Target, a bacterial acylphosphatase: MQRCFVRVSGKVQGVWYRASAKARAQELGLTGYVKNLEDGQVALVLQGAEPAVAQMLDWCAQGPEQAKVDRVFVDDDWGDEIFLDFSVED

Starting binder, a nanobody: EVQLLESGGGEVQPGGSLRLSCAASGFSLIIYPMSWYRQAPGKQREWVSTISISGTTYYAESVKGRFTISRDNAKNTLYLQMSSLRAEDTAVYYCARHHTLIFDPRSDPEDAVWGQGTLVTVKP

Predicted starting complex, target first:
Amino acid sequence: MQRCFVRVSGKVQGVWYRASAKARAQELGLTGYVKNLEDGQVALVLQGAEPAVAQMLDWCAQGPEQAKVDRVFVDDDWGDEIFLDFSVED
Amino acid sequence: EVQLLESGGGEVQPGGSLRLSCAASGFSLIIYPMSWYRQAPGKQREWVSTISISGTTYYAESVKGRFTISRDNAKNTLYLQMSSLRAEDTAVYYCARHHTLIFDPRSDPEDAVWGQGTLVTVKP
Repeated sequence: MQRCFVRVSGKVQGVWYRASAKARAQELGLTGYVKNLEDGQVALVLQGAEPAVAQMLDWCAQGPEQAKVDRVFVDDDWGDEIFLDFSVED
Repeated sequence: EVQLLESGGGEVQPGGSLRLSCAASGFSLIIYPMSWYRQAPGKQREWVSTISISGTTYYAESVKGRFTISRDNAKNTLYLQMSSLRAEDTAVYYCARHHTLIFDPRSDPEDAVWGQGTLVTVKP
């Protein structure tokens, strides 16, 4: 079981990033969430198998077609909450 | 506890080979970009090689074609296979874990986790 917090910077809000992230995370069998931050970044929590988390992180650096991802920060020393689904949060 | 432990350094003749290892503990190395850096006496630390989370490898021009970075995910270990060694490759070699997936490895990696280093000496 791998868990990490992710913060994504760039042109990442208003470009379908959250909806696309949810679709990709569900395809990979991951749980957690994605939400917009007030400073214009997107935050994610990813939980699941290590290879699936790594694949999702690689996707996060790319994002959907309309996004321009400038930076992806990752930290696996984050919380211990267990997630049963993957949700878009506000 | 997050730790990186380098090994495999030693003394070698010019043209020789060495394999460095960096055993990671307290985290999974496949979710972070991993690098090798080196520092010769009296010089600034310089970037040697990086492997991204997708497995793409990058090399400094001075080592390209001679060094190979790799990882063994089952052993949670990073490697640097060095061949055709030269006197100028003499240095303490460090492995590093990066916290950002898009970065310039030549820049100061402020949030990186570092190992203690392993000495490689190439005889003149």

The target site combines a helical region (Glu50 to Ala61), a strand with its flanking loop residues (Val69 to Asp76), and Gln2. The binder meets it with all three variable loops, CDR1 to CDR3. Numbering is sequential along each chain and follows no antibody scheme.

All structures and effects are computed rather than measured, with each effect coming from a comparison of modelled interfaces. Each step changes the parent, the best binder so far, and is carried forward only if it outperforms that parent.

## Step 1

Q: In CDR3, Thr100 rests on target Arg71, while Leu101 contacts target Leu57, Val72 and Val74 and pairs backbones with Val72. What does T100K + L101I do?

A: Predicted affinity is far lower, and no reliable pose emerges. Lysine may repel Arg71, or isoleucine's branching may fit poorly.

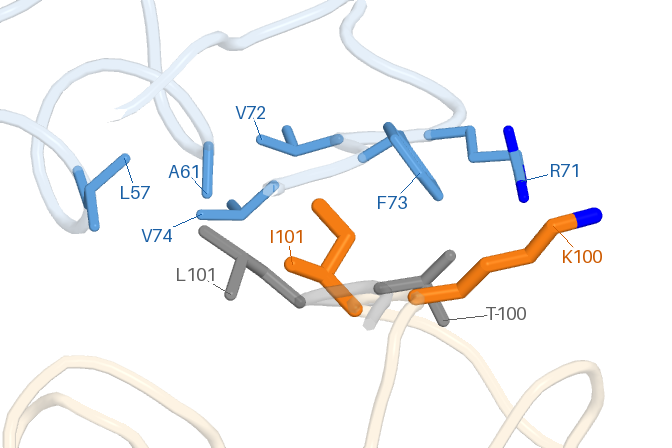
T100K + L101I overlaid on the parent's pose, with old side chains gray, new ones orange, and target residues including Leu57 and Arg71 blue. Dashes in these pictures mark polar contacts in a single prediction; the text counts only contacts that most of the models share.

## Step 2

Q: Binder Ile30 touches target Glu50 and Ala54, His99 contacts target Phe73 and hydrogen-bonds to Val74, and binder Asp111 has no steady partner. How does I30Y + H99W + D111W fare?

A: It greatly underperforms in silico and cannot be placed with confidence. The larger rings may crowd the interface.

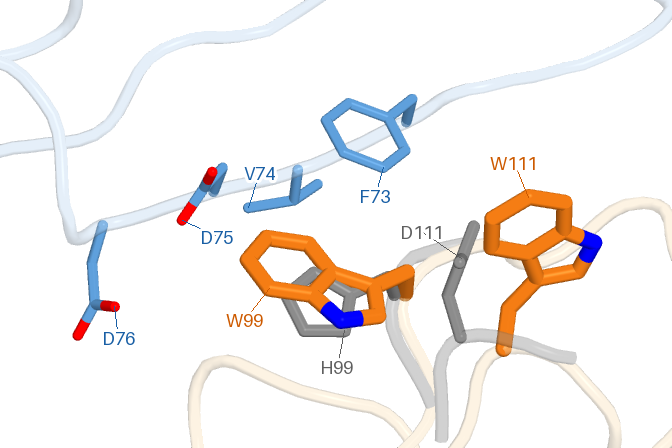
H99W + D111W overlaid on the parent's pose, near target Phe73 to Asp76.

## Step 3

Q: Ser54 in CDR2 grazes target Asp58, and Asp111 in CDR3 makes no lasting contact. What follows from S54N + D111S?

A: Predicted affinity is higher, making this the parent. Asn54 hydrogen-bonds to target Asp58, while Ser111 remains unengaged. Either the new bond or the loss of a negative charge could contribute.

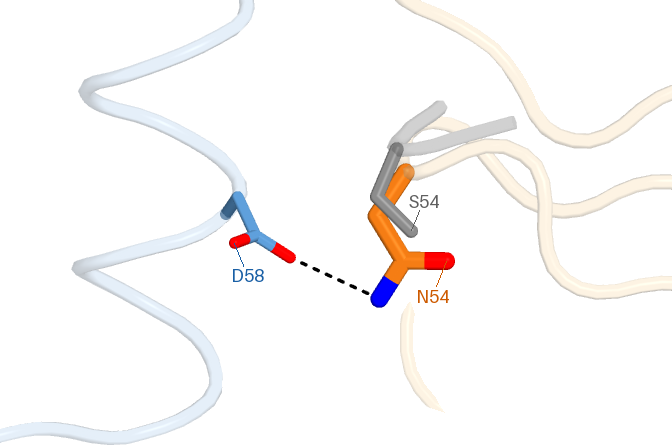
S54N beside target Asp58.

## Step 4

Q: Binder Asn54 bonds to target Asp58, and Thr100 lies against target Arg71. What about N54K + T100Q?

A: The predicted effect is strongly negative, with no dependable pose. Lysine looks like a natural partner for aspartate, so the contacts offer no clear explanation.

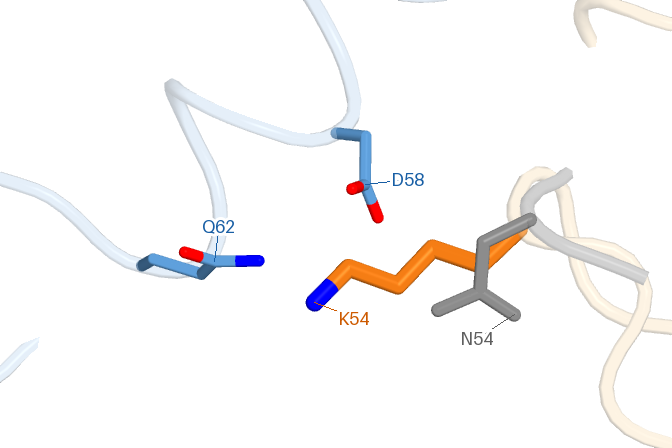
N54K overlaid on the parent's pose, near target Asp58 and Gln62.

## Step 5

Q: Ile31 in CDR1 sits against target Gln2, Leu57 and Asp76, and Thr100 against target Arg71. How does I31H + T100L compare?

A: The variant is predicted to bind far more weakly, and its placement is uncertain. A polar histidine may be unwelcome beside hydrophobic Leu57, though the other change could also matter.

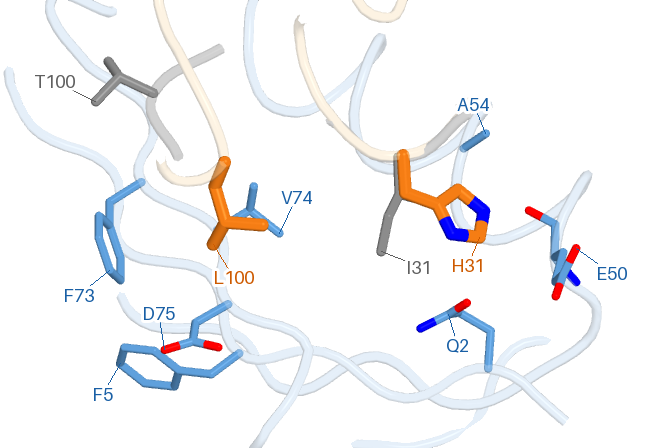
I31H + T100L overlaid on the parent's pose, near target Gln2, Ala54 and Phe73.

## Step 6

Q: In CDR3, Thr100 meets target Arg71, and Ile102 covers target Ala61 and Val69. What happens with T100N + I102G?

A: Predicted affinity is lower. Asn100 only brushes target Arg71, Val72 and Phe73, and Gly102 holds no steady contact. Lost packing and a more flexible loop are plausible causes.

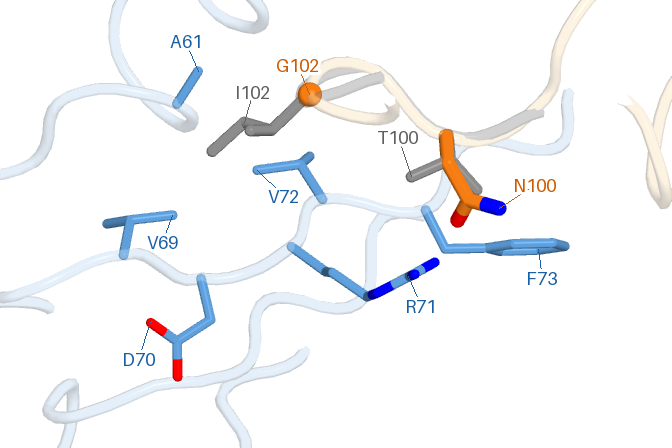
T100N + I102G with target Ala61, Val69 and Arg71.

## Step 7

Q: Binder Tyr32 lies on target Val74 and Asp76, hydrogen-bonding to the latter's side chain and backbone. Ile31 touches target Gln2, Leu57 and Asp76, and Ile102 target Ala61 and Val69. What does I31L + Y32F + I102L do?

A: It underperforms in silico. Leu31 meets target Gln2, Val53, Ala54 and Leu57, and Leu102 retains both partners. Phe32 keeps its packing but loses the hydrogen bonds, a likely cost. Elsewhere, binder Arg97 gains a salt bridge to target Asp76, while His99 loses its side-chain bond to target Val74 and its contact with Asp75.

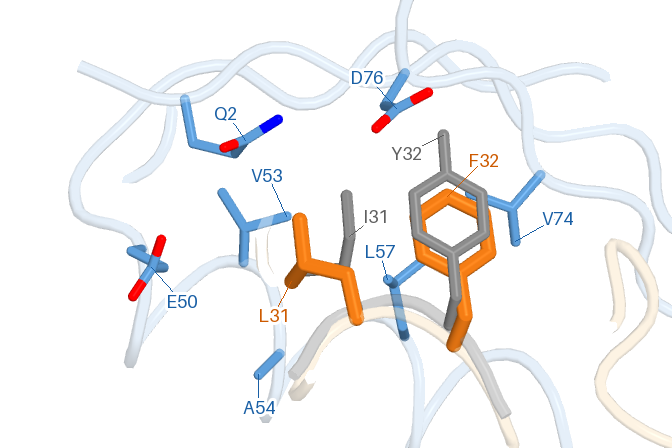
I31L + Y32F with target Gln2, Leu57, Val74 and Asp76.

## Step 8

Q: Ser28 in CDR1 hydrogen-bonds to target Glu50, and Leu101 nestles among target Leu57, Val72 and Val74. How does S28D + L101N fare?

A: Much weaker binding is predicted, without a trustworthy pose. Aspartate may repel Glu50, and asparagine probably suits the hydrophobic patch poorly.

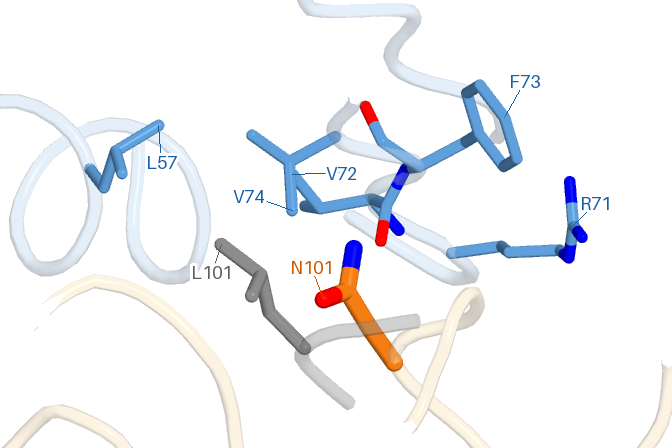
L101N overlaid on the parent's pose, near target Leu57, Val72 and Val74.

## Step 9

Q: Binder Thr100 contacts target Arg71, and Ile102 contacts target Ala61 and Val69. What follows from T100Y + I102L?

A: This variant is predicted to bind more tightly and becomes the parent. Tyr100 spans target Arg71 and Phe73, while Leu102 keeps only Ala61. The ring's broader packing may explain the gain, although neither change is tested alone.

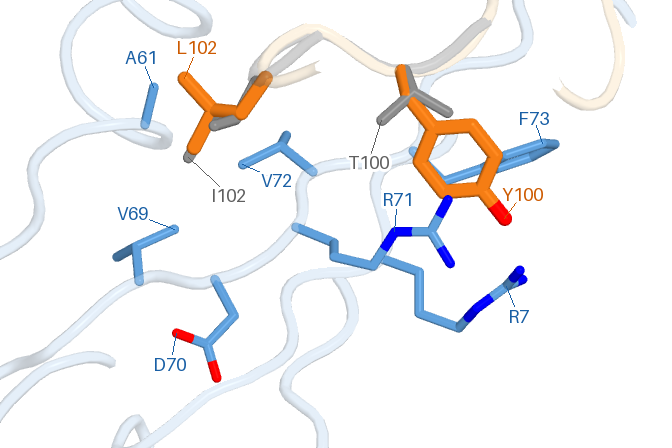
T100Y + I102L with target Ala61, Arg71 and Phe73.

## Step 10

Q: Binder Ile31 touches target Gln2 and Leu57, Tyr32 engages target Val74 and Asp76, and Asn54 now only skims target Asp58. What about I31L + Y32A + N54S?

A: Predicted affinity is much lower. Leu31 adds target Val53 and Ala54, and Ser54 still skims Asp58, but Ala32 has no steady partner. Losing tyrosine's ring and hydroxyl is probably the main cost.

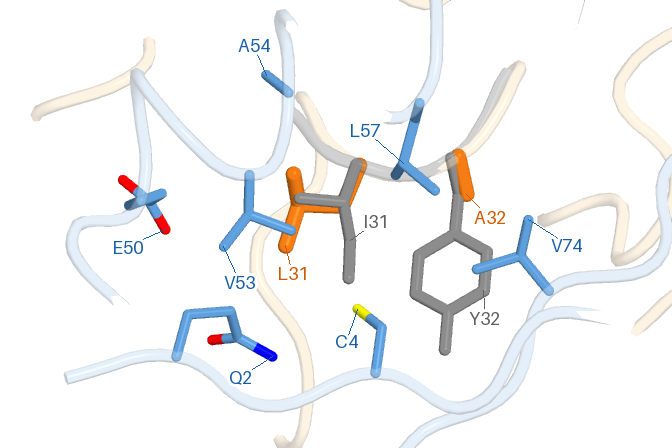
I31L + Y32A with target Gln2, Ala54, Leu57 and Val74.

## Step 11

Q: Phe27 in CDR1 grazes target Asp76, Ile31 meets target Gln2 and Leu57, and Leu102 rests on target Ala61. How does F27Y + I31V + L102F compare?

A: The predicted effect is negative. Tyr27 lies against target Asp76 and Trp78, Val31 adds target Val53 and Ala54, and Phe102 keeps Ala61. Binder Arg97 also gains a salt bridge to target Asp75. These added contacts leave the decline unexplained.

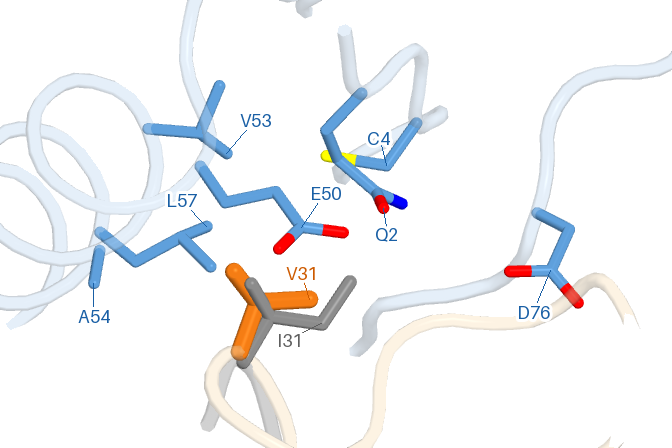
I31V with target Gln2, Val53, Ala54 and Leu57.

## Step 12

Q: In CDR3, Arg97 lightly touches target Asp76, and Leu101 covers target Leu57, Val72 and Val74. What does R97L + L101R do?

A: It underperforms by a wide margin in silico, and no convincing pose forms. Placing a charge against the hydrophobic patch is probably costly, and removing Arg97 may add to that.

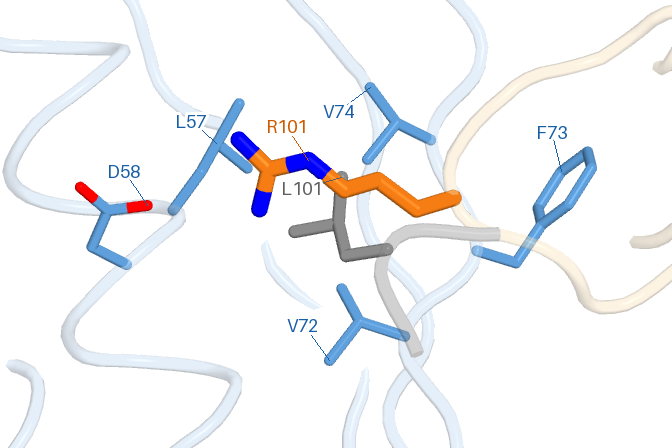
L101R with target Leu57, Val72 and Val74.

## Step 13

Q: Binder Tyr32 bonds to target Asp76. His99 bonds to target Val74 and contacts Phe73 and Asp75, while Tyr100 covers target Arg71 and Phe73. What happens with Y32F + H99Q + Y100P?

A: Predicted affinity is far lower, and the pose is unreliable. Phenylalanine lacks the bonding hydroxyl, and proline may distort the backbone that pairs with the target strand. Glutamine's share is unknown.

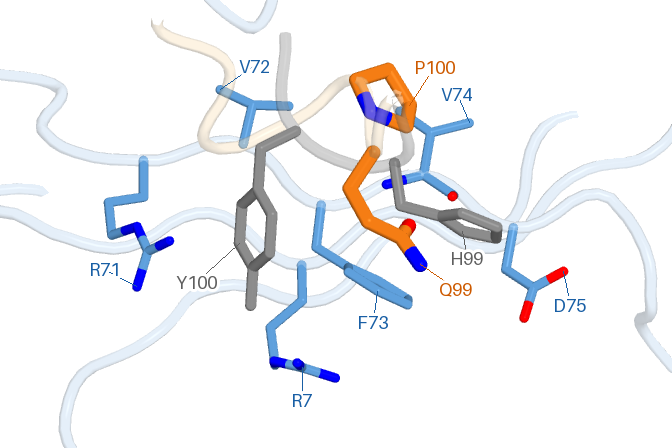
H99Q + Y100P overlaid on the parent's pose, along target Arg71 to Asp75.

## Step 14

Q: Binder His99 touches target Phe73 and Asp75, and both its side chain and backbone bond to the backbone of target Val74. Glu110 in CDR3 forms a salt bridge with target Arg71. How does H99F + E110A fare?

A: It is predicted to bind more weakly. Phe99 keeps Phe73 and the backbone pairing but loses the side-chain bond and the Asp75 contact. Ala110 gives up the salt bridge. Either change could be responsible.

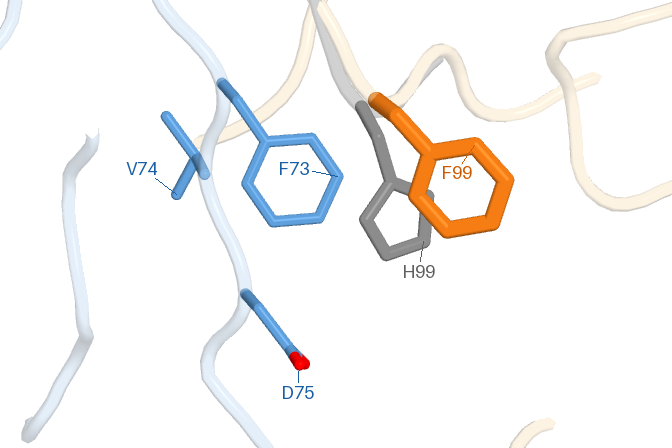
H99F with target Phe73, Val74 and Asp75.

## Step 15

Q: Leu29 in CDR1 and Tyr58 in CDR2 have no steady target partners, and Asn54 just reaches target Asp58. What follows from L29I + N54S + Y58D?

A: The predicted effect is positive, and this becomes the parent. Binder Ile29 and the binder's new Asp58 stay unengaged, while Ser54 grazes the target's Asp58. Direct contacts do not account for the gain.

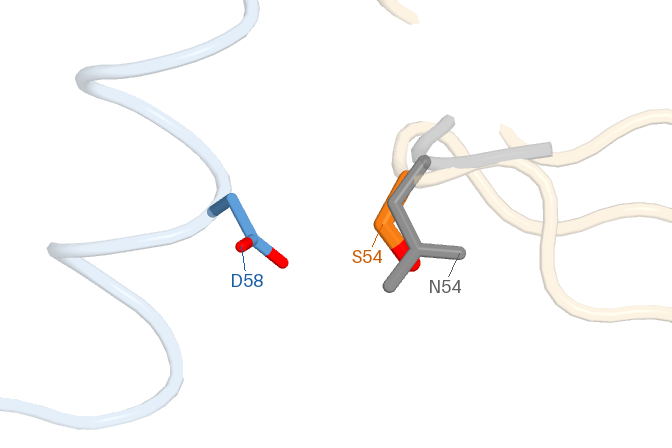
N54S beside target Asp58.

## Step 16

Q: Binder Tyr32 engages target Val74 and Asp76, Ile53 in CDR2 lies on target Leu57 and Asp58, and Tyr100 spans target Arg71 and Phe73. What about Y32R + I53L + Y100Q?

A: The variant is predicted to bind much more weakly. Arg32 keeps Val74 and forms a salt bridge with Asp76, but Leu53 retains only Leu57, and Gln100 only Phe73. Binder Ile30 also loses target Ala54, and Ile31 loses target Leu57 and Asp76. The salt bridge apparently cannot offset so much lost packing.

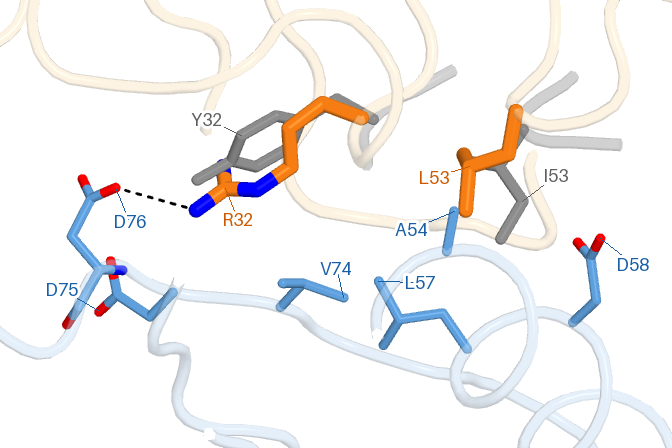
Y32R + I53L with target Leu57, Asp58, Val74 and Asp76.

## What the target wants

The best design comes from step 15 and far outperforms the start in silico. Its net changes are L29I + Y58D + T100Y + I102L + D111S, since position 54 returns to serine.

Final binder: EVQLLESGGGEVQPGGSLRLSCAASGFSIIIYPMSWYRQAPGKQREWVSTISISGTTDYAESVKGRFTISRDNAKNTLYLQMSSLRAEDTAVYYCARHHYLLFDPRSDPESAVWGQGTLVTVKP

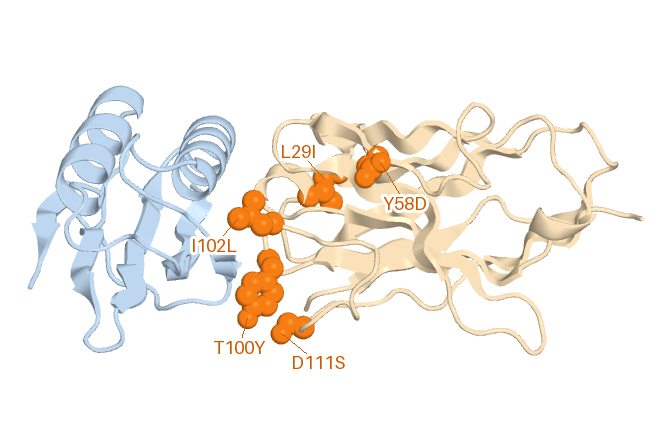
The final complex, with the target pale blue, the binder pale orange, and side chains that differ from the start as orange spheres.

The predictions favor a CDR3 that pairs backbones with the target strand, His99 with target Val74 and Leu101 with target Val72. Histidine adds a side-chain hydrogen bond, and leucine covers the hydrophobic patch around target Leu57. The preferred loop also offers an aromatic Tyr100 to target Arg71 and Phe73, an aliphatic residue at 102 to target Ala61, and an acidic Glu110 to Arg71.

In the other loops, the models favor Tyr32 bonding to target Asp76, a small polar Ser28 beside target Glu50, and isoleucines at 30, 31 and 53 against the helix.

They disfavor variants that replace binder Leu101, even with isoleucine, give up Tyr32 or His99, or put proline at 100 or glycine at 102. Because every step combines changes, these single-position preferences remain inferences, and extra contacts alone do not guarantee higher predicted affinity.